# Fitting a minibinder to the helix and strand edge of HypA

A site that sets a helix beside a β-strand poses a mixed chemical problem: a binder must cover nonpolar side chains while compensating polar groups for the water they lose. The target here is hydrogenase maturation factor HypA from Methanosarcinaceae, and the binder is a 94-residue miniprotein. All structures and effects on binding described below are computed predictions, not laboratory measurements.

Target sequence: MHEYSLACEIMNNVLSIAQENNAKEINSITVGVGRLAHVNPDQLMFCIESLCEDNVATGAEIILNEIYPEMQCQCGYLGEGKQFCTVGDEIIDDIRAFLEVPCPECEKMMHASGGRDLIIESIDIEQ

Starting binder: GPPDDPSRTIPISPKTQFVLIMRSLLERSQGGRPVSEAEVARVWDRVEAAIVRELGLTPADLATPDLSDERKFAALAVTLRVASRYIEEERRAQ

Folding the sequences together gives this model.
Amino acid sequence: MHEYSLACEIMNNVLSIAQENNAKEINSITVGVGRLAHVNPDQLMFCIESLCEDNVATGAEIILNEIYPEMQCQCGYLGEGKQFCTVGDEIIDDIRAFLEVPCPECEKMMHASGGRDLIIESIDIEQ
Amino acid sequence: GPPDDPSRTIPISPKTQFVLIMRSLLERSQGGRPVSEAEVARVWDRVEAAIVRELGLTPADLATPDLSDERKFAALAVTLRVASRYIEEERRAQ
């Protein structure tokens, strides 16, 4: 499973870093999940939580932050991707929402930059 | 806590970030199928070599969190380019 493979990569690194820093426990792990990364955040959360058992990450708070692409137009407009993929309070799950976005200034099609990655934003440990 | 705060935020090395990003890209290209540790290592070797050659960074620079944002961005761009090239080569070989 894609999300499990990624969760293992995250936790192997997190636990190694904790050991190198003589952590007594990990308080929280913050992971950035790109909207264009093809990662199901609920599945990733479940996988990470399952790997936080019987180690220094037991009981750690897992925080997933969504990372939106920046939308850019050749006219110079820059916009945050979130405003182009939200309807009311619901985020549109279709990746195509970012591929065919007309610029609010000049109506030409914009380009999505970033938001394609999965990153470890921070690890908070207790020493 | 001791010394000033018992909880502390640990910086993440560029290598850790780039390998995670690279693995995600490789698996995405295969419909989400997990990629073996051996394949990740092979592709990372190509990426690291390209970073060294093109940017003059060392493997040690990638293992510490002290790299400037500008250099991190450049190294990430190389990572994505090399990984994408590997993916295209594998696609043609099938």
């Amino acid at each position: 499973m894609h999300e499990y493979s990624l969760a293992c990569e995250i936790m192997n690194n997190v636990l190694s870093i904790a050991q190198e820093n003589n952590a007594k426990e990990i308080n929280s792990i913050t992971v950035g999940v790109g909207r264009l990364a093809h990662v199901n955040p609920d599945q990733l959360m479940f996988c990470i939580e399952s790997l936080c058992e019987d180690n220094v990450a037991t009981g750690a708070e897992i925080i997933l932050n969504e990372i939106y692409p920046e939308m850019q137009c050749q006219c110079g407009y820059l916009g945050e991707g979130k405003q182009f993929c939200t309807v009311g309070d619901e985020i549109i799950d279709d990746i195509r929402a970012f591929l065919e976005v007309p610029c609010p200034e000049c109506e030409k099609m914009m380009h999505a930059s970033g938001g394609r990655d999965l990153i470890i934003e921070s690890i908070d440990i207790e020493q | 806590g001791p010394p000033d705060d018992p909880s502390r935020t640990i910086p993440i090395s560029p290598k850790t970030q780039f390998v995670l990003i690279m693995r995600s890209l490789l698996e995405r290209s295969q419909g989400g199928r997990p990629v073996s540790e051996a394949e990740v290592a092979r592709v990372w070797d190509r990426v690291e070599a390209a970073i060294v050659r093109e940017l003059g960074l060392t493997p040690a620079d990638l293992a510490t969190p002290d790299l400037s944002d500008e250099r991190k961005f450049a190294a990430l761009a190389v990572t994505l380019r090399v990984a994408s090239r590997y993916i295209e080569e594998e696609r043609r070989a099938q």

Each design is made from, and compared with, the running best, initially the starting binder. Residues belong to the binder unless identified as the target's.

## Design 1: Trp24 and Tyr28

Tryptophan in place of Ser24, with tyrosine in place of Arg28, is expected to reduce affinity greatly. Ser24 only grazes the target, while Arg28 lies against target His38 and hydrogen-bonds to the backbone of target Ala37 and Arg116. The variant has no reliable pose. Crowding or lost hydrogen bonds could be responsible, and neither edit is kept.

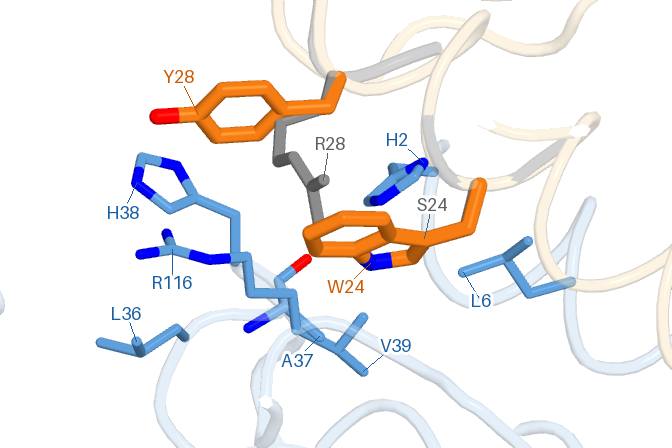
Trp24 and Tyr28 are overlaid on the earlier pose near target Leu6, His38 and Arg116, with old side chains gray, new ones orange and target residues blue. Here and below, any dashes link polar atoms that lie close in one sampled model; the description keeps to bonds found in a majority of the models.

## Design 2: Tyr12 and Ala76

Tyrosine in place of Ile12, with alanine in place of Leu76, is computed to be highly unfavorable. Ile12 rests against target Ile120 and Ile123, whereas Leu76 has no persistent target contact. No dependable complex emerges, perhaps because tyrosine fits poorly between the isoleucines or alanine weakens the binder's own packing. Both edits are dropped.

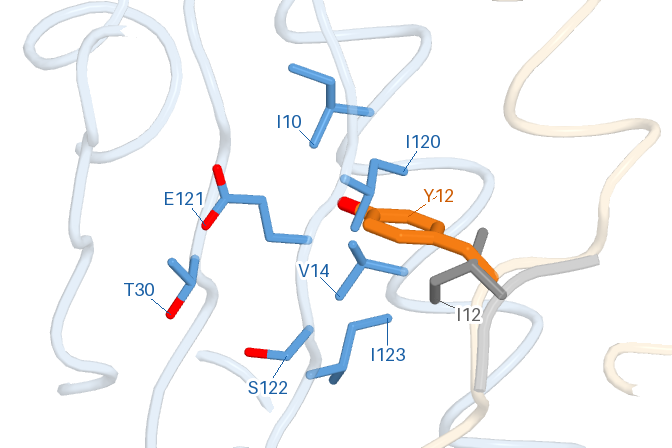
Tyr12 is overlaid on the earlier pose near target Ile120 and Ile123.

## Design 3: Phe20, Lys23 and Asp27

Phenylalanine in place of Leu20, lysine in place of Arg23 and aspartate in place of Glu27 are together predicted to diminish binding. The pose shifts, and position 20 loses target Ile119. Lys23 preserves the salt bridge to target Glu9 but loses target Leu6. The shorter Asp27 gives up hydrogen bonds to target His2 and Ser5 and sits near the like charge of target Glu9. Preserving chemical class need not preserve geometry, and the starting binder stands.

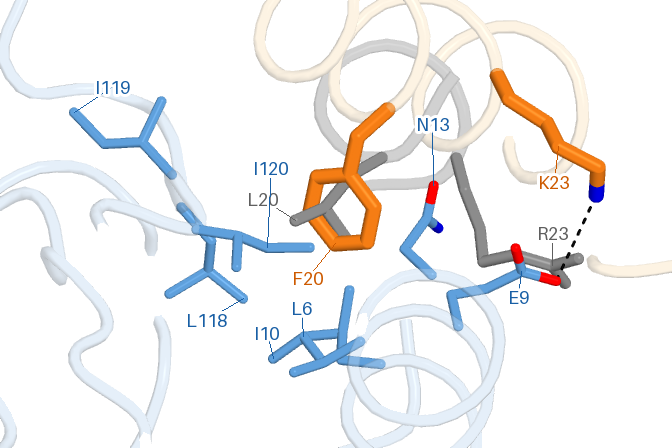
Phe20 and Lys23 appear with target Leu6, Glu9 and Ile119.

## Design 4: Arg19

Arginine in place of Val19 is expected to enhance affinity greatly. Valine, on the binder's first helix, scarcely reaches target Glu9. The longer, positively charged arginine lies against this helical glutamate and forms a salt bridge, which plausibly explains the gain. This design becomes the running best.

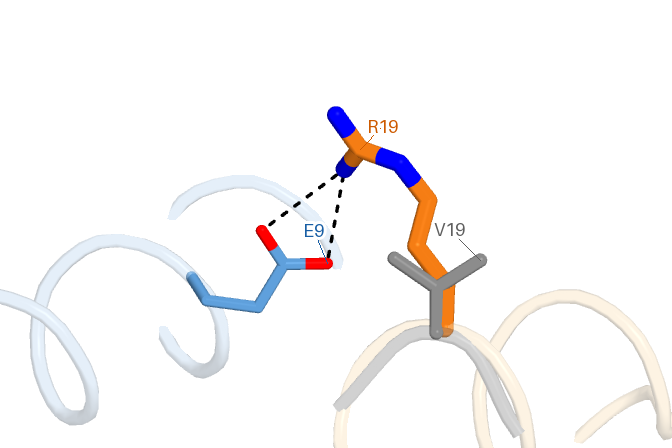
Arg19 appears with target Glu9.

## Design 5: Ile19

Isoleucine in place of Arg19 is predicted to diminish binding sharply. A branched hydrocarbon cannot make the salt bridge to target Glu9, and the binder can no longer be placed with confidence. Arg19 stays.

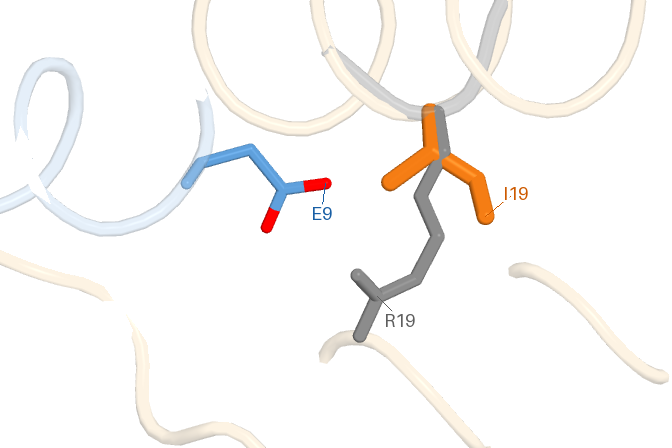
Ile19 is overlaid on the earlier pose beside target Glu9.

## Design 6: Phe21 and Tyr27

Phenylalanine in place of Ile21, with tyrosine in place of Glu27, is predicted to be severely damaging. Ile21 contacts target Asp117 and Ile119, and Glu27 hydrogen-bonds to target His2 and Ser5. Either ring may be too bulky, but the new pose is too uncertain to tell. Neither edit is retained.

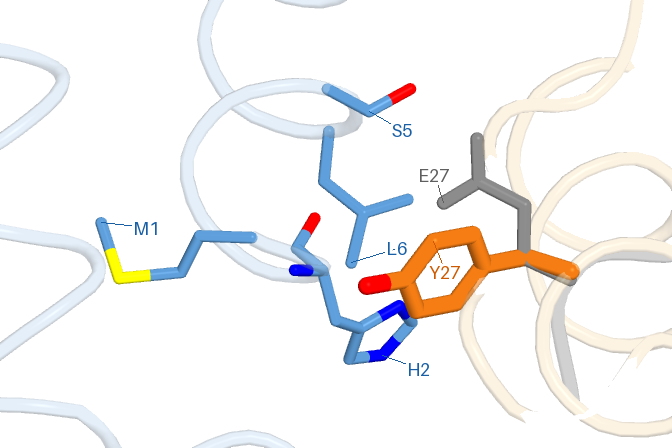
Tyr27 appears with target Met1, His2, Ser5 and Leu6.

## Design 7: Glu19

Glutamate in place of Arg19 is computed to be strongly unfavorable. No reliable pose results, but an acid here would probably repel target Glu9, arginine's salt-bridge partner. Arginine now outperforms valine, isoleucine and glutamate, suggesting that this position rewards positive charge with reach. The running best is unchanged.

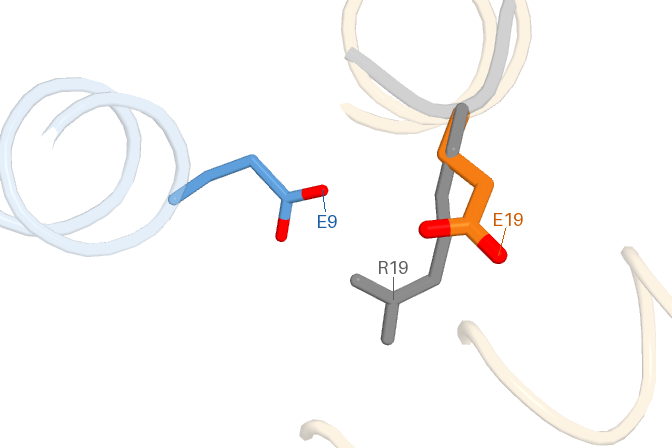
Glu19 is overlaid on the earlier pose beside target Glu9.

## Design 8: Ile6 and Leu17

Isoleucine in place of Pro6, with leucine in place of Gln17, is expected to reduce affinity steeply. Pro6 merely brushes target Glu126, while Gln17 hydrogen-bonds to the backbone of target Ile120. Leucine's side chain cannot supply that bond, although removing proline could also loosen the binder's loop. The variant's placement is unresolved, and both edits are discarded.

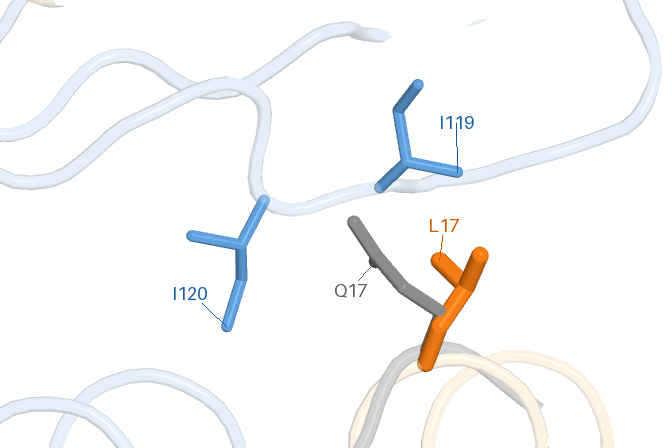
Leu17 is overlaid on the earlier pose near target Ile119 and Ile120.

## Design 9: Ser6, Val7 and Ile23

Serine in place of Pro6, valine in place of Ser7 and isoleucine in place of Arg23 are jointly predicted to be very damaging. Ser7 hydrogen-bonds to target Asp124. On the target helix, Arg23 bonds to target Ser5, covers target Leu6 and pairs with target Glu9. Hydrocarbons cannot reproduce the polar interactions, which may explain why no trustworthy complex emerges. None of the edits is kept.

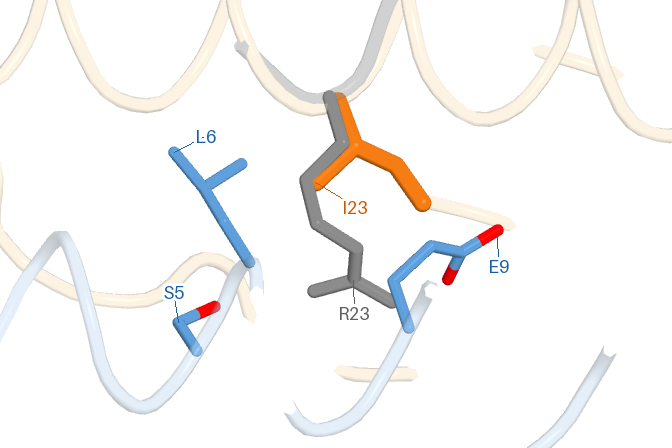
Ile23 is overlaid on the earlier pose near target Ser5, Leu6 and Glu9.

## Design 10: Gln28 and Ser34

Glutamine in place of Arg28, with serine in place of Pro34, is predicted to diminish binding greatly. Gln28 still meets target His38, but its hydrogen bond moves from the backbone of target Arg116 to that of target Ala37. Ser34 only skims target Met1 and Ser5, where the proline ring had nestled. Either change could loosen this end of the interface, and both are dropped.

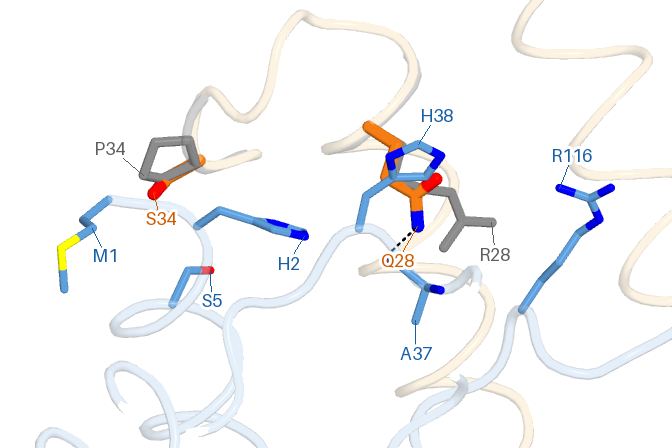
Gln28 and Ser34 appear with target Met1, Ser5, Ala37, His38 and Arg116.

## Design 11: Arg7 and Pro13

Arginine in place of Ser7, with proline in place of Ser13, is predicted to boost binding. Position 7 trades its hydrogen bond to target Asp124 for glancing contacts, but Thr9 now bonds to that aspartate. Pro13 adds nonpolar contact with target Ile17, Pro6 pairs its backbone with target Gln127, and Ile10 settles against target Ile123. The benefit may come from better seating of the binder's strand and loop, though neither edit is isolated. Both join the running best.

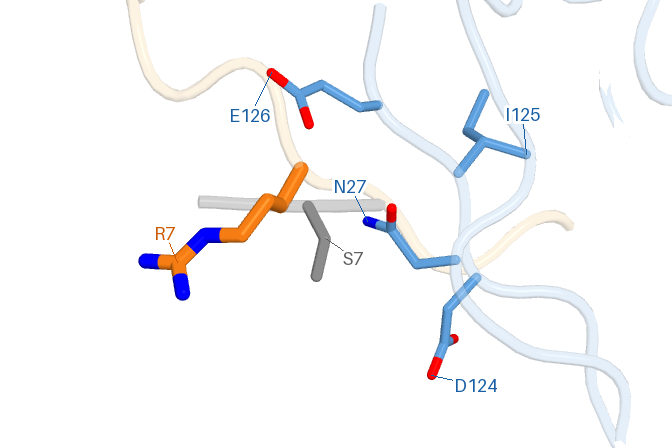
Arg7 appears with target Asn27, Asp124, Ile125 and Glu126.

## Design 12: Ser16

Serine in place of Thr16 is computed to be highly unfavorable. Threonine fits against target Asn13 and Ile17, whereas serine makes only faint contact with that asparagine. Both side chains carry a hydroxyl, so threonine's extra methyl group probably supplies the packing. Thr16 stays.

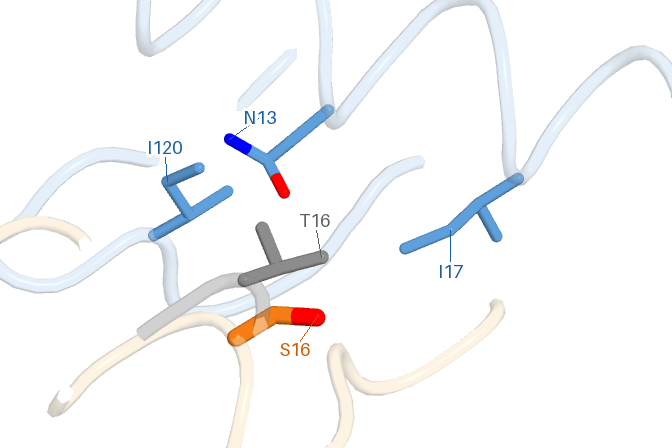
Ser16 appears with target Asn13, Ile17 and Ile120.

## Design 13: Thr10

Threonine in place of Ile10 is expected to reduce affinity sharply. This strand residue sits among target Ile17, Asn21, Ile123 and Ile125, and pairs its backbone with target Ile123. Threonine is also β-branched, but smaller and polar, and likely suits this largely hydrophobic patch poorly. No convincing pose is found, and Ile10 remains.

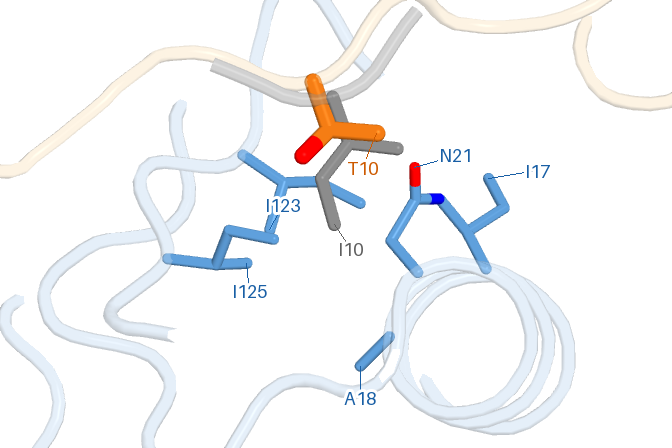
Thr10 appears with target Ile17, Asn21, Ile123 and Ile125.

## Design 14: Asn17, Thr21 and Arg90

Asparagine in place of Gln17, threonine in place of Ile21 and arginine in place of Glu90 are together predicted to be advantageous. Asn17 keeps the hydrogen bond to the backbone of target Ile120 and picks up target Ile119. Thr21 releases target Ile119, stays against target Asp117 and adds a hydrogen bond to the backbone of target Leu118. Position 90 makes no lasting target contact in either form.

Nearby, Ile12 gains contact with target Ile17 as Pro13 and Thr16 lose it. Satisfying more of the target strand's backbone may explain the gain, but no single edit can be credited. All three enter the running best.

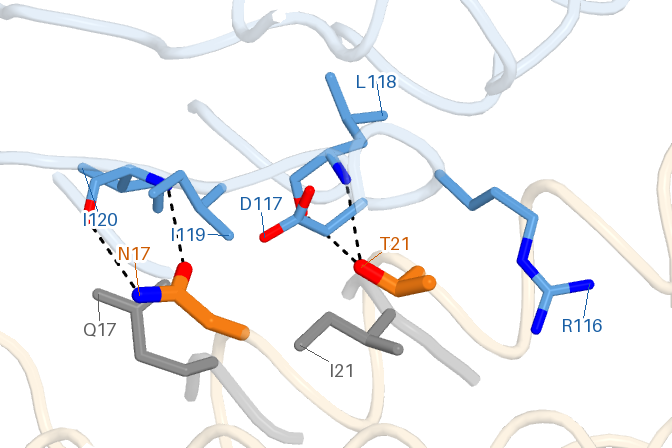
Asn17 and Thr21 appear with target Asp117, Leu118, Ile119 and Ile120.

## Design 15: Glu16, Leu24 and Arg72

Glutamate in place of Thr16, leucine in place of Ser24 and arginine in place of Lys72 are computed to be unfavorable as a set. Glu16 retains target Asn13, Leu24 extends beyond target Leu6 to target Ala37 and Val39, and position 72 still lacks a stable target contact. Meanwhile, Ile12 loses target Ile123 and Leu80 loses target Arg116. These losses may outweigh the added packing, but the contacts do not settle the cause. The edits are set aside.

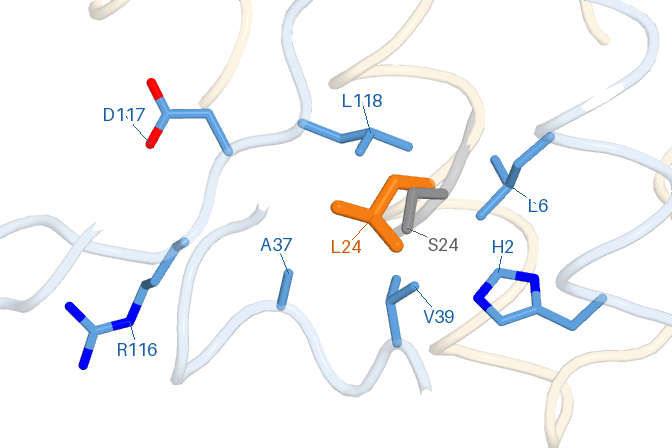
Leu24 appears with target Leu6, Ala37 and Val39.

## Design 16: Met21

Methionine in place of Thr21 is predicted to be tolerated, leaving binding about the same. It exchanges the hydrogen bond to target Leu118 for broader packing across target Asp117, Leu118 and Ile119, while Gly32 loses its backbone pairing with target His2. Gains and losses appear to cancel, and Thr21 is retained.

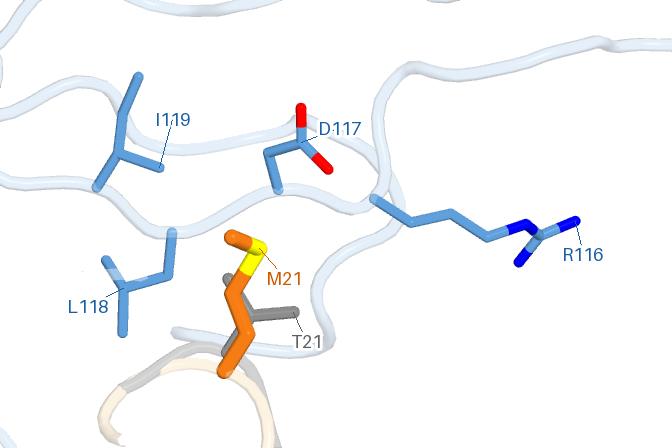
Met21 appears with target Asp117, Leu118 and Ile119.

## The resulting binder

Design 14 is the overall best, with predicted binding far better than the start's. It carries Arg7, Pro13, Asn17, Arg19, Thr21 and Arg90.

Final sequence: GPPDDPRRTIPIPPKTNFRLTMRSLLERSQGGRPVSEAEVARVWDRVEAAIVRELGLTPADLATPDLSDERKFAALAVTLRVASRYIEERRRAQ

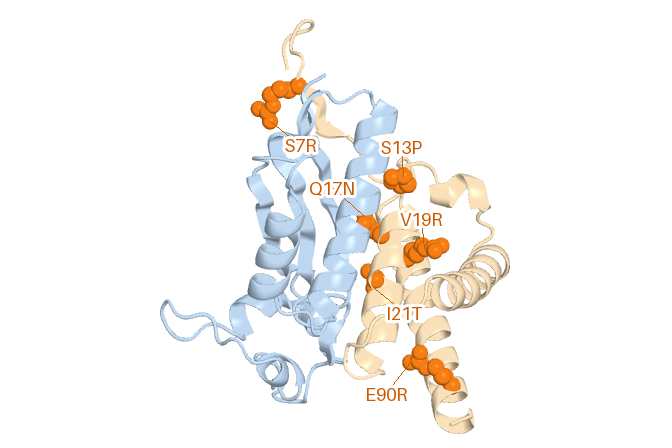
The final complex shows the target in pale blue and the binder in pale orange, with side chains that differ from the start as orange spheres.

## What HypA wants from a binder

The predictions favor a binder strand paired with the target's last strand, supported by aliphatic side chains at positions 10, 12 and 20 and threonine at 16. Near target Glu9, they favor arginine at 19 and 23. Single edits support Arg19, although its salt bridge is not among the final model's persistent contacts.

Along the target backbone, a hydrogen-bonding amide appears to suit position 17, while 21 accepts either threonine or methionine. Glu27, Arg28 and Pro34 hold the region around the target's amino terminus and His38 loop, though the evidence for them comes from combined edits.

The predictions argue against threonine at 10, serine at 16, and acidic or branched nonpolar residues at 19. More tentatively, they disfavor aromatic rings at 12, 20, 21, 24, 27 and 28, and hydrocarbons in place of the polar partners at 17 and 23.